Mutating a minibinder against N-(5'-phosphoribosyl)anthranilate isomerase

The target is N-(5'-phosphoribosyl)anthranilate isomerase from Aminomonas paucivorans.

Target sequence: MTRVKVCGLTRREDALLAAELGADALGFLLAPSPRRVSLGTVEALVRDLPPRALRVGVVVDPTPEEREEIRASGLFDVLQFHGREAPEDLSVPGLRAWKALAVRGPADLDRLEAYGNADAFVLDGGTPGRGGTGIPFDWSLLRGRPSPRPFLLAGGLGPENLRVALERVRPWGVDLNSGVESAPGIKDGEKLRRAFAAVRDFDARQDEMRREQTERRERGEAS

Starting binder: MSERFDRMTERELEREILRLAARIGNDSSRIDSIFARAFREYQRNPGMSRRDFLRRLAEAIEAAL

Predicted structure:
């Protein structure tokens, strides 16, 4: 089953819809961003949500004081580090660490090996002038390269490109943000529903192909 | 030019960035471009402190008002 993260949440109704659609992770921007939310806002957004989804705080080079504030809040399961953090800086007691990397070429993927203490990666394009704005990167850079950890594919993913992205990349999960919005921090419910349907359709096709392969093997063995 | 940002702490700069960004409104292409450009400059310049990144971001947003 392909994991789905919905990131950049700023409104209660959008967090509820993402959870209702079966999001595996809900992302909240704590660093400077058009989608930035305070810890108090996060508390209001996650109150009484079903406990299924991981709560992910997105940070950029947080200070020790900020790390402790976030830890002490009790609001998150995961910190996603999107800055220039060294591998040793990913450790926050009681929280899993995801490391985000901008991928423009093979050398960027080589950096993943230094982050052996990350529990997962988030891989996004670093397109000049539009980095983090949802523009897809050249996914062929991921072909034939095993990742040392699970990764989420990010960068402009939405209903129009998810099928192709899933078929070409086969990521552990997808990270949905600007590609499912009507404005920064405002999710579009129709785009969200279509994006989830695209992921579930892909998963169903993968299951169907596995069943057909098993049936061929069983017939071949009987001959 | 905006000497008031020079006197702000990182926390004060973060609050001011959000205040200024709210004044730009809902033009998602414009505000996303401003943030993306500032973040790219930060990532490409290992000598830039986090405080300098925040100051430059605040200046860029203010200039766009």

Every structure and effect described here is a prediction, and none rests on a binding measurement.

Design 1 combines R11D and F35R. In the starting binder, our first reference, Arg11 in helix 2 forms a salt bridge with target Glu69, and Phe35 in helix 3 lies against target Pro32, Ser33 and Pro34. The modelled interaction gets much weaker, with no reliable placement of the binder. Putting an acid opposite a glutamate and a charge on a proline-rich patch could each be costly.

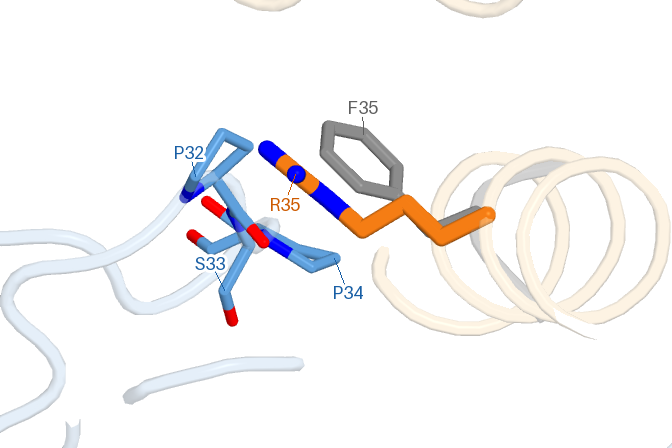
F35R overlaid on the reference pose near target Pro32, Ser33 and Pro34, with the old side chain gray, the new one orange and target residues blue. Only one of the repeated predictions is pictured each time, with dashes for its possible hydrogen bonds; the discussion ignores those that don't recur across predictions.

Design 2 makes one mutation, D32E, in helix 3, where binder Asp32 pairs with target Arg35. The result is a far weaker modelled interaction and no dependable pose. Glutamate keeps the charge and adds just one methylene, so the bridge may be sensitive to geometry in this setting.

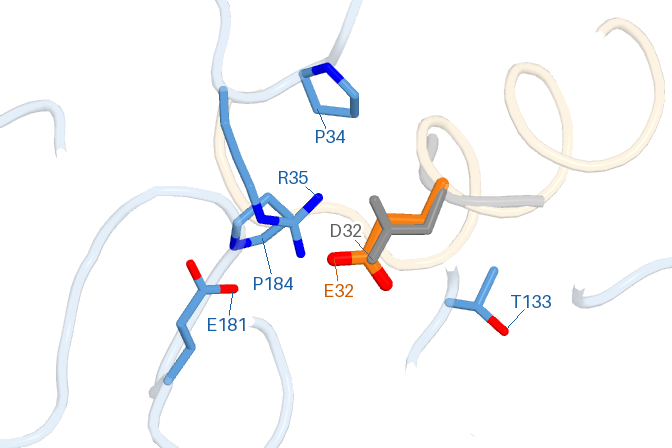
D32E overlaid on the reference pose near target Arg35, Glu181 and Pro184.

Design 3 carries D32N, F35R and Y42M. Binder Asp32 bridges to target Arg35, and Phe35 covers target Pro32 to Pro34. Binder Tyr42, late in helix 3, rests against and hydrogen-bonds with target Asp61 and Arg84, the latter through a backbone bond. The modelled interaction weakens sharply, and the binder finds no settled position. A charge and two aromatic rings disappear together, so the blame cannot be divided.

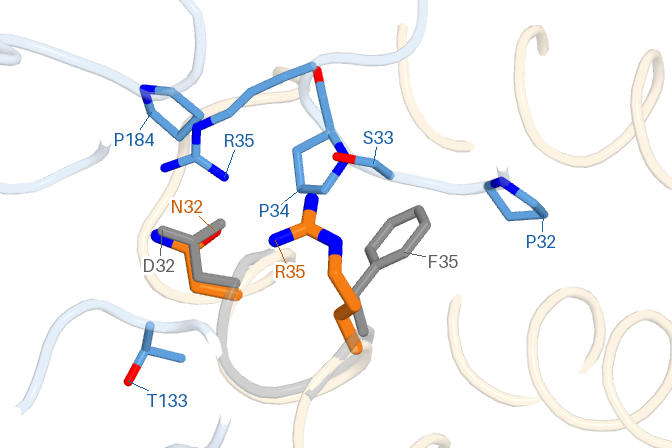
F35R and D32N overlaid on the reference pose near target Pro32, Pro34 and Arg35.

Design 4 tests L18F. Binder Leu18, in helix 2, leans on target Arg36. With phenylalanine, the modelled interaction is much weaker and the pose uncertain. The site stays hydrophobic, which suggests that the broad, rigid ring is a poor fit.

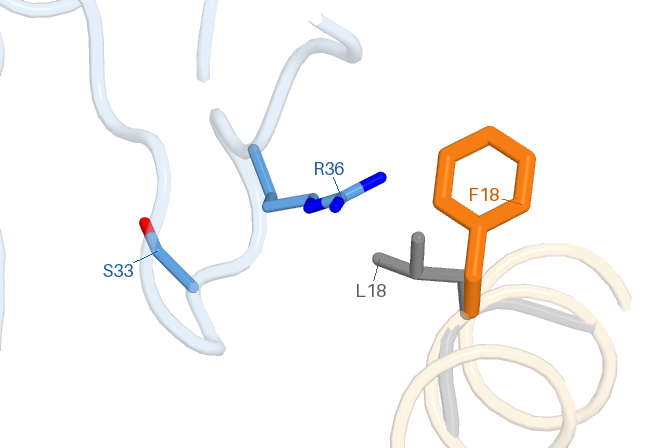
L18F overlaid on the reference pose beside target Ser33 and Arg36.

Design 5 pairs G25A with Q43M. Binder Gly25 sits in a loop without lasting target contact, while Gln43 in helix 3 hydrogen-bonds to the backbone of target His82. The modelled interaction gets stronger, making this the reference. Met43 lies against target Gly83 and Arg84, and binder Asp32 gains contact with target Pro184. Nonpolar packing may be worth more here than the hydrogen bond, although Ala25, still without steady contact, could help by stiffening the loop.

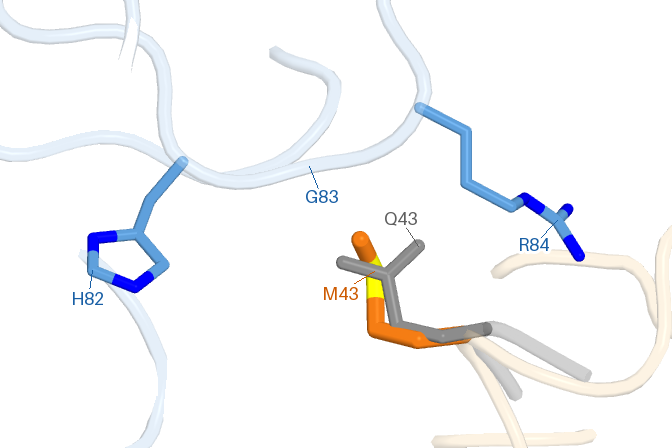
Q43M beside target His82, Gly83 and Arg84.

Design 6 tries L18M, again replacing the binder leucine next to target Arg36. This strengthens the modelled interaction, and the design becomes the reference. Met18 keeps that contact, while binder Ile31 loosens its hold on target Pro34. The contacts do not explain the gain, but a slim, flexible chain may follow the arginine better than leucine or phenylalanine does.

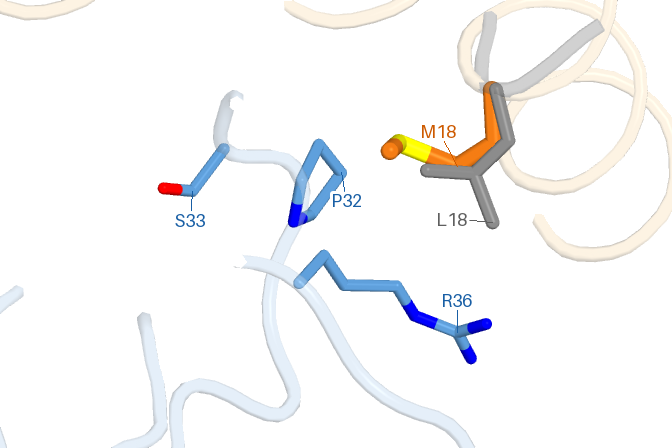
L18M beside target Pro32, Ser33 and Arg36.

Design 7 brings together R11Y, F35M and N45L. Binder Arg11 pairs with target Glu69, Phe35 covers target Pro32 to Pro34, and loop residue Asn45 makes a backbone hydrogen bond with target Arg84. A much weaker modelled interaction follows, without a trustworthy pose. Losing the salt bridge or the ring could account for it, as could a disturbed loop.

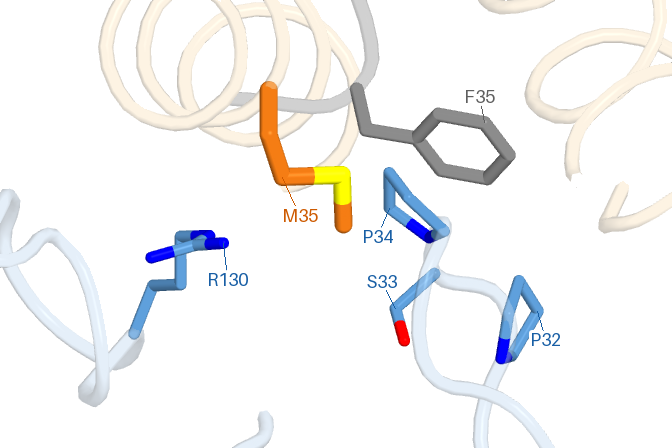
F35M near target Pro32, Ser33 and Pro34.

Design 8 combines S28P and D32E in helix 3. Binder Ser28 and Asp32 both touch target Pro184, and Asp32 also bridges to target Arg35. The modelled interaction becomes far weaker. The binder shifts, bringing Pro28 against target Arg210 and Glu32 to the backbone of target Met1, while binder Tyr42 and Leu54 lose their packing with target Asp61 and Pro32. Proline may distort the helix, but D32E is also suspect after design 2.

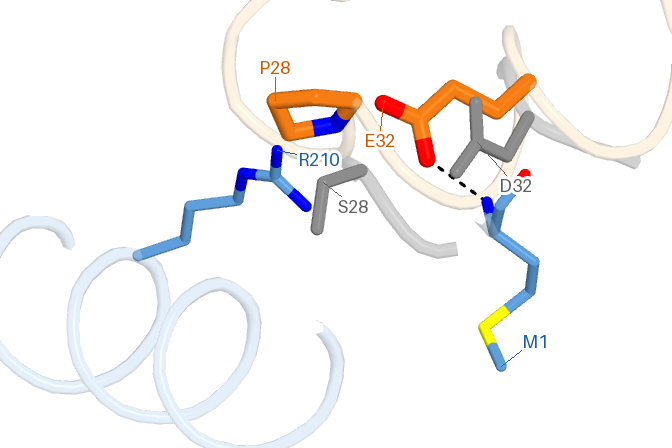
D32E and S28P near target Met1 and Arg210, with the reference binder overlaid on the new pose.

Design 9 introduces I17L, I31V and R50Q. Binder Ile17 and Ile31 only graze target Pro32 and Pro34, respectively. Arg50, in helix 4, lies against target Asp61, hydrogen-bonds to its backbone and pairs with target Glu66. The modelled interaction is greatly weakened, leaving the placement unresolved. Removing a positive charge from this acidic patch is the likeliest cause, though the isoleucines may support the binder's fold.

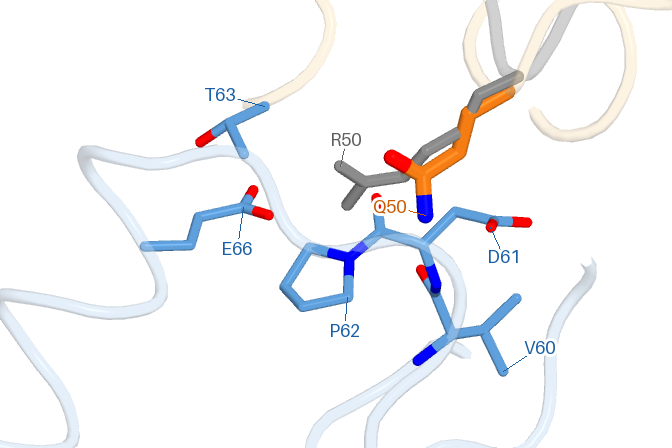
R50Q overlaid on the reference pose near target Val60, Asp61 and Glu66.

Design 10 applies D32E alone to the current reference, whose Asp32 contacts target Arg35 and Pro184. Once more the modelled interaction gets much weaker, and no convincing pose emerges. The mutations kept so far evidently do not accommodate the longer acid.

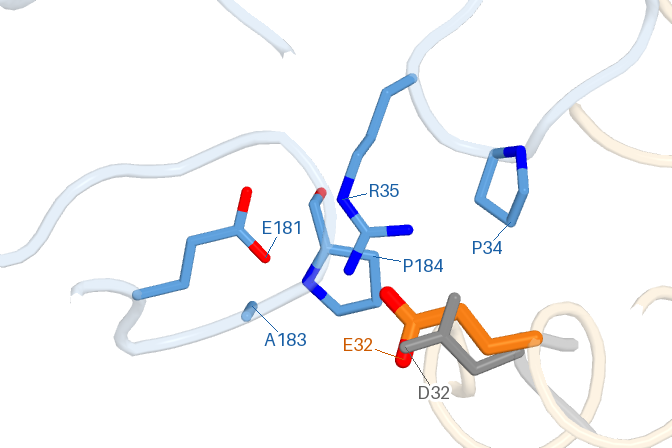
D32E overlaid on the reference pose near target Arg35, Glu181 and Pro184.

Design 11 uses S28A and D32N, changing both binder residues that touch target Pro184, including the partner of target Arg35. The modelled interaction drops to a far weaker level, with no clear docking position. Asparagine is close to aspartate in size but cannot form a salt bridge, a plausible cause that this pair does not isolate.

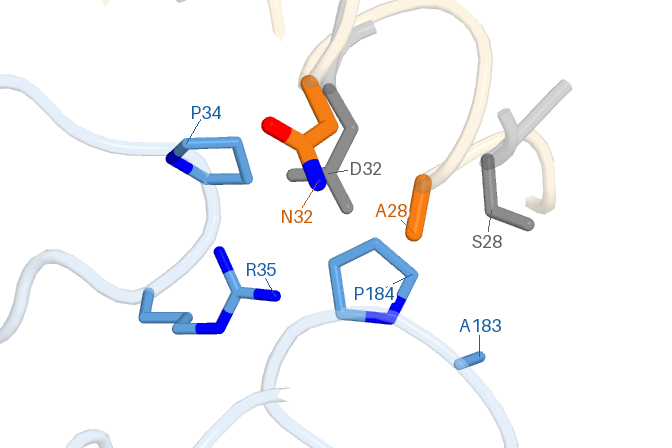
D32N and S28A overlaid on the reference pose near target Arg35 and Pro184.

Design 12 joins D32E to two helix 4 mutations, D52E and L54Y. Binder Asp32 contacts target Arg35 and Pro184, Asp52 has no persistent partner, and Leu54 touches target Pro32. Here the modelled interaction gets stronger, and all three mutations enter the reference. Glu32 keeps both contacts and adds target Arg130, despite nearing the like charge of target Glu181. Tyr54 rests on Pro32, and Glu52 still has no steady partner. Binder Glu14 gains a salt bridge with target Arg36, and binder Arg50 a hydrogen bond to the backbone of target Val60. Since D32E alone weakens the prediction, the helix 4 changes probably compensate, perhaps by reseating the binder so that glutamate fits.

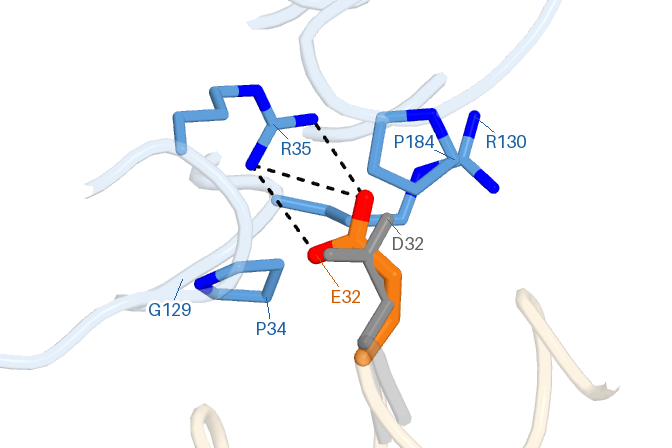
D32E beside target Arg35, Arg130 and Pro184.

Design 13 makes F35M and R50K. Binder Phe35 spans target Pro32 to Pro34, while Arg50 engages target Val60, Asp61 and Glu66. The modelled interaction comes out weaker. Lys50 reproduces the arginine's contacts, but Met35 no longer reaches Pro32, and binder Glu10 comes close to target Glu66. Poorer proline coverage and charge repulsion are plausible reasons, though the lysine may contribute.

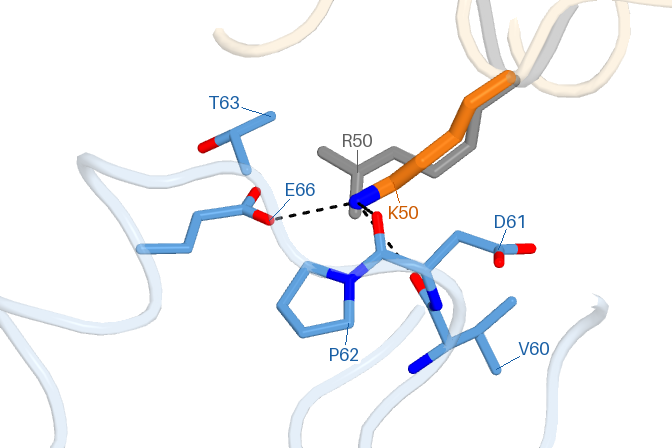
R50K beside target Val60, Asp61 and Glu66.

Design 14 tests Y42I, replacing the binder tyrosine that lies against and hydrogen-bonds with target Asp61 and Arg84. This makes the modelled interaction much weaker. Ile42 touches only target Gly83, and the binder moves, picking up other contacts but losing the bridge from its Arg11 to target Glu69. Isoleucine probably lacks the reach and the hydroxyl needed to anchor this end of the helix.

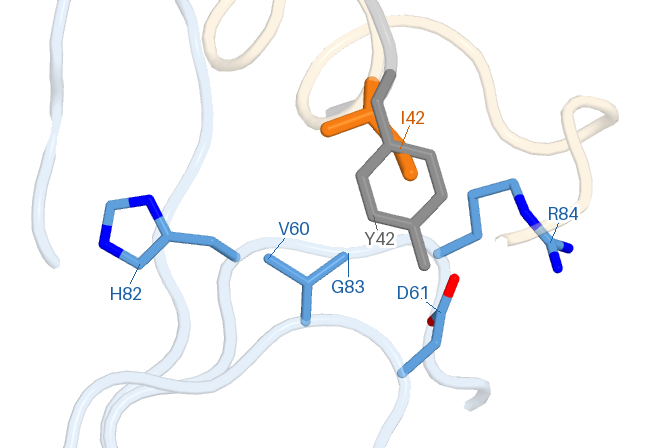
Y42I near target Asp61, Gly83 and Arg84, with the reference binder overlaid on the new pose.

Design 15 combines R11A, F35A and F39E. Binder Arg11 now pairs with target Glu65 and Glu69, Phe35 covers target Pro32 to Pro34, and Phe39 sits against target Val60 and His82. The modelled interaction is far weaker, and the binder cannot be placed reliably. Stripping out salt bridges and two rings, while setting an acid against a valine, offers several possible causes.

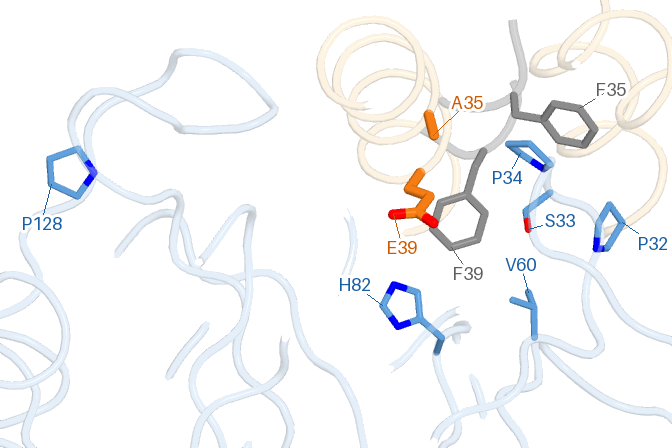
F39E and F35A near target Pro32, Pro34, Val60 and His82.

Design 16 tries Y42K at the binder tyrosine contacting target Asp61 and Arg84. Lysine gives a much weaker modelled interaction. It forms a salt bridge with Asp61 but loses the Arg84 contacts, and binder Asn45 and Arg11 let go of target Arg84 and Glu69. Together with the isoleucine result, this suggests that the site needs tyrosine's flat ring and hydroxyl more than a charge.

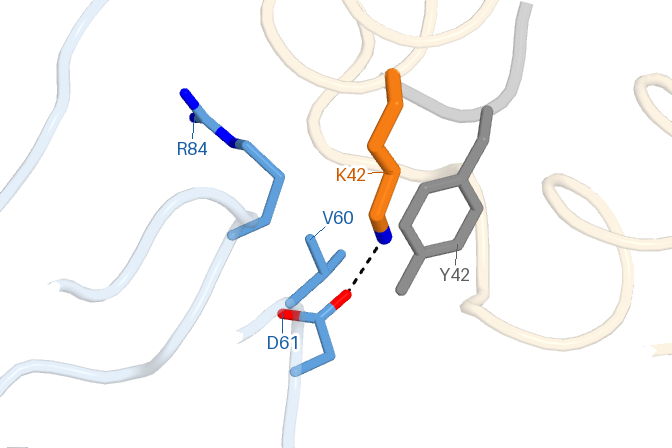
Y42K beside target Val60, Asp61 and Arg84.

The best overall is design 12, carrying L18M, G25A, D32E, Q43M, D52E and L54Y. Its interface is confidently predicted, and its modelled interaction is much stronger than that of the starting binder.

Final binder: MSERFDRMTERELEREIMRLAARIANDSSRIESIFARAFREYMRNPGMSRREFYRRLAEAIEAAL

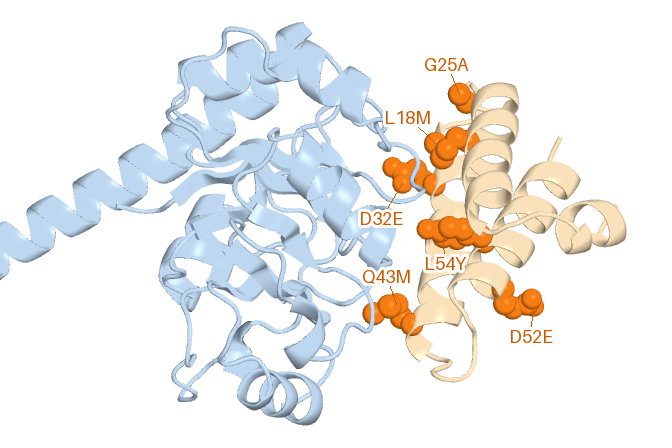
The final complex, with the target pale blue, the binder pale orange and side chains that differ from the start as orange spheres.

For this target, the predictions favor aromatic side chains along binder helix 3. Tyr42, between target Asp61 and Arg84, has the most direct support. Phe35 over target Pro32 to Pro34 and Phe39 against target Val60 and His82 also look worth keeping, though both were changed only in combinations. Flexible methionine suits binder position 18 beside target Arg36, and probably position 43 beside target Gly83 and Arg84.

Around this packing, the predictions favor complementary charges: binder Arg11 and Arg50 facing target Glu65, Glu66 and Glu69, and an acid at binder position 32 facing target Arg35. Glutamate there is favored only alongside Glu52 and Tyr54, the latter lying on target Pro32. Avoid D32E on its own, phenylalanine at binder position 18, and isoleucine or lysine at 42. Proline at 28 and charges replacing the interface phenylalanines also look risky, on less direct evidence.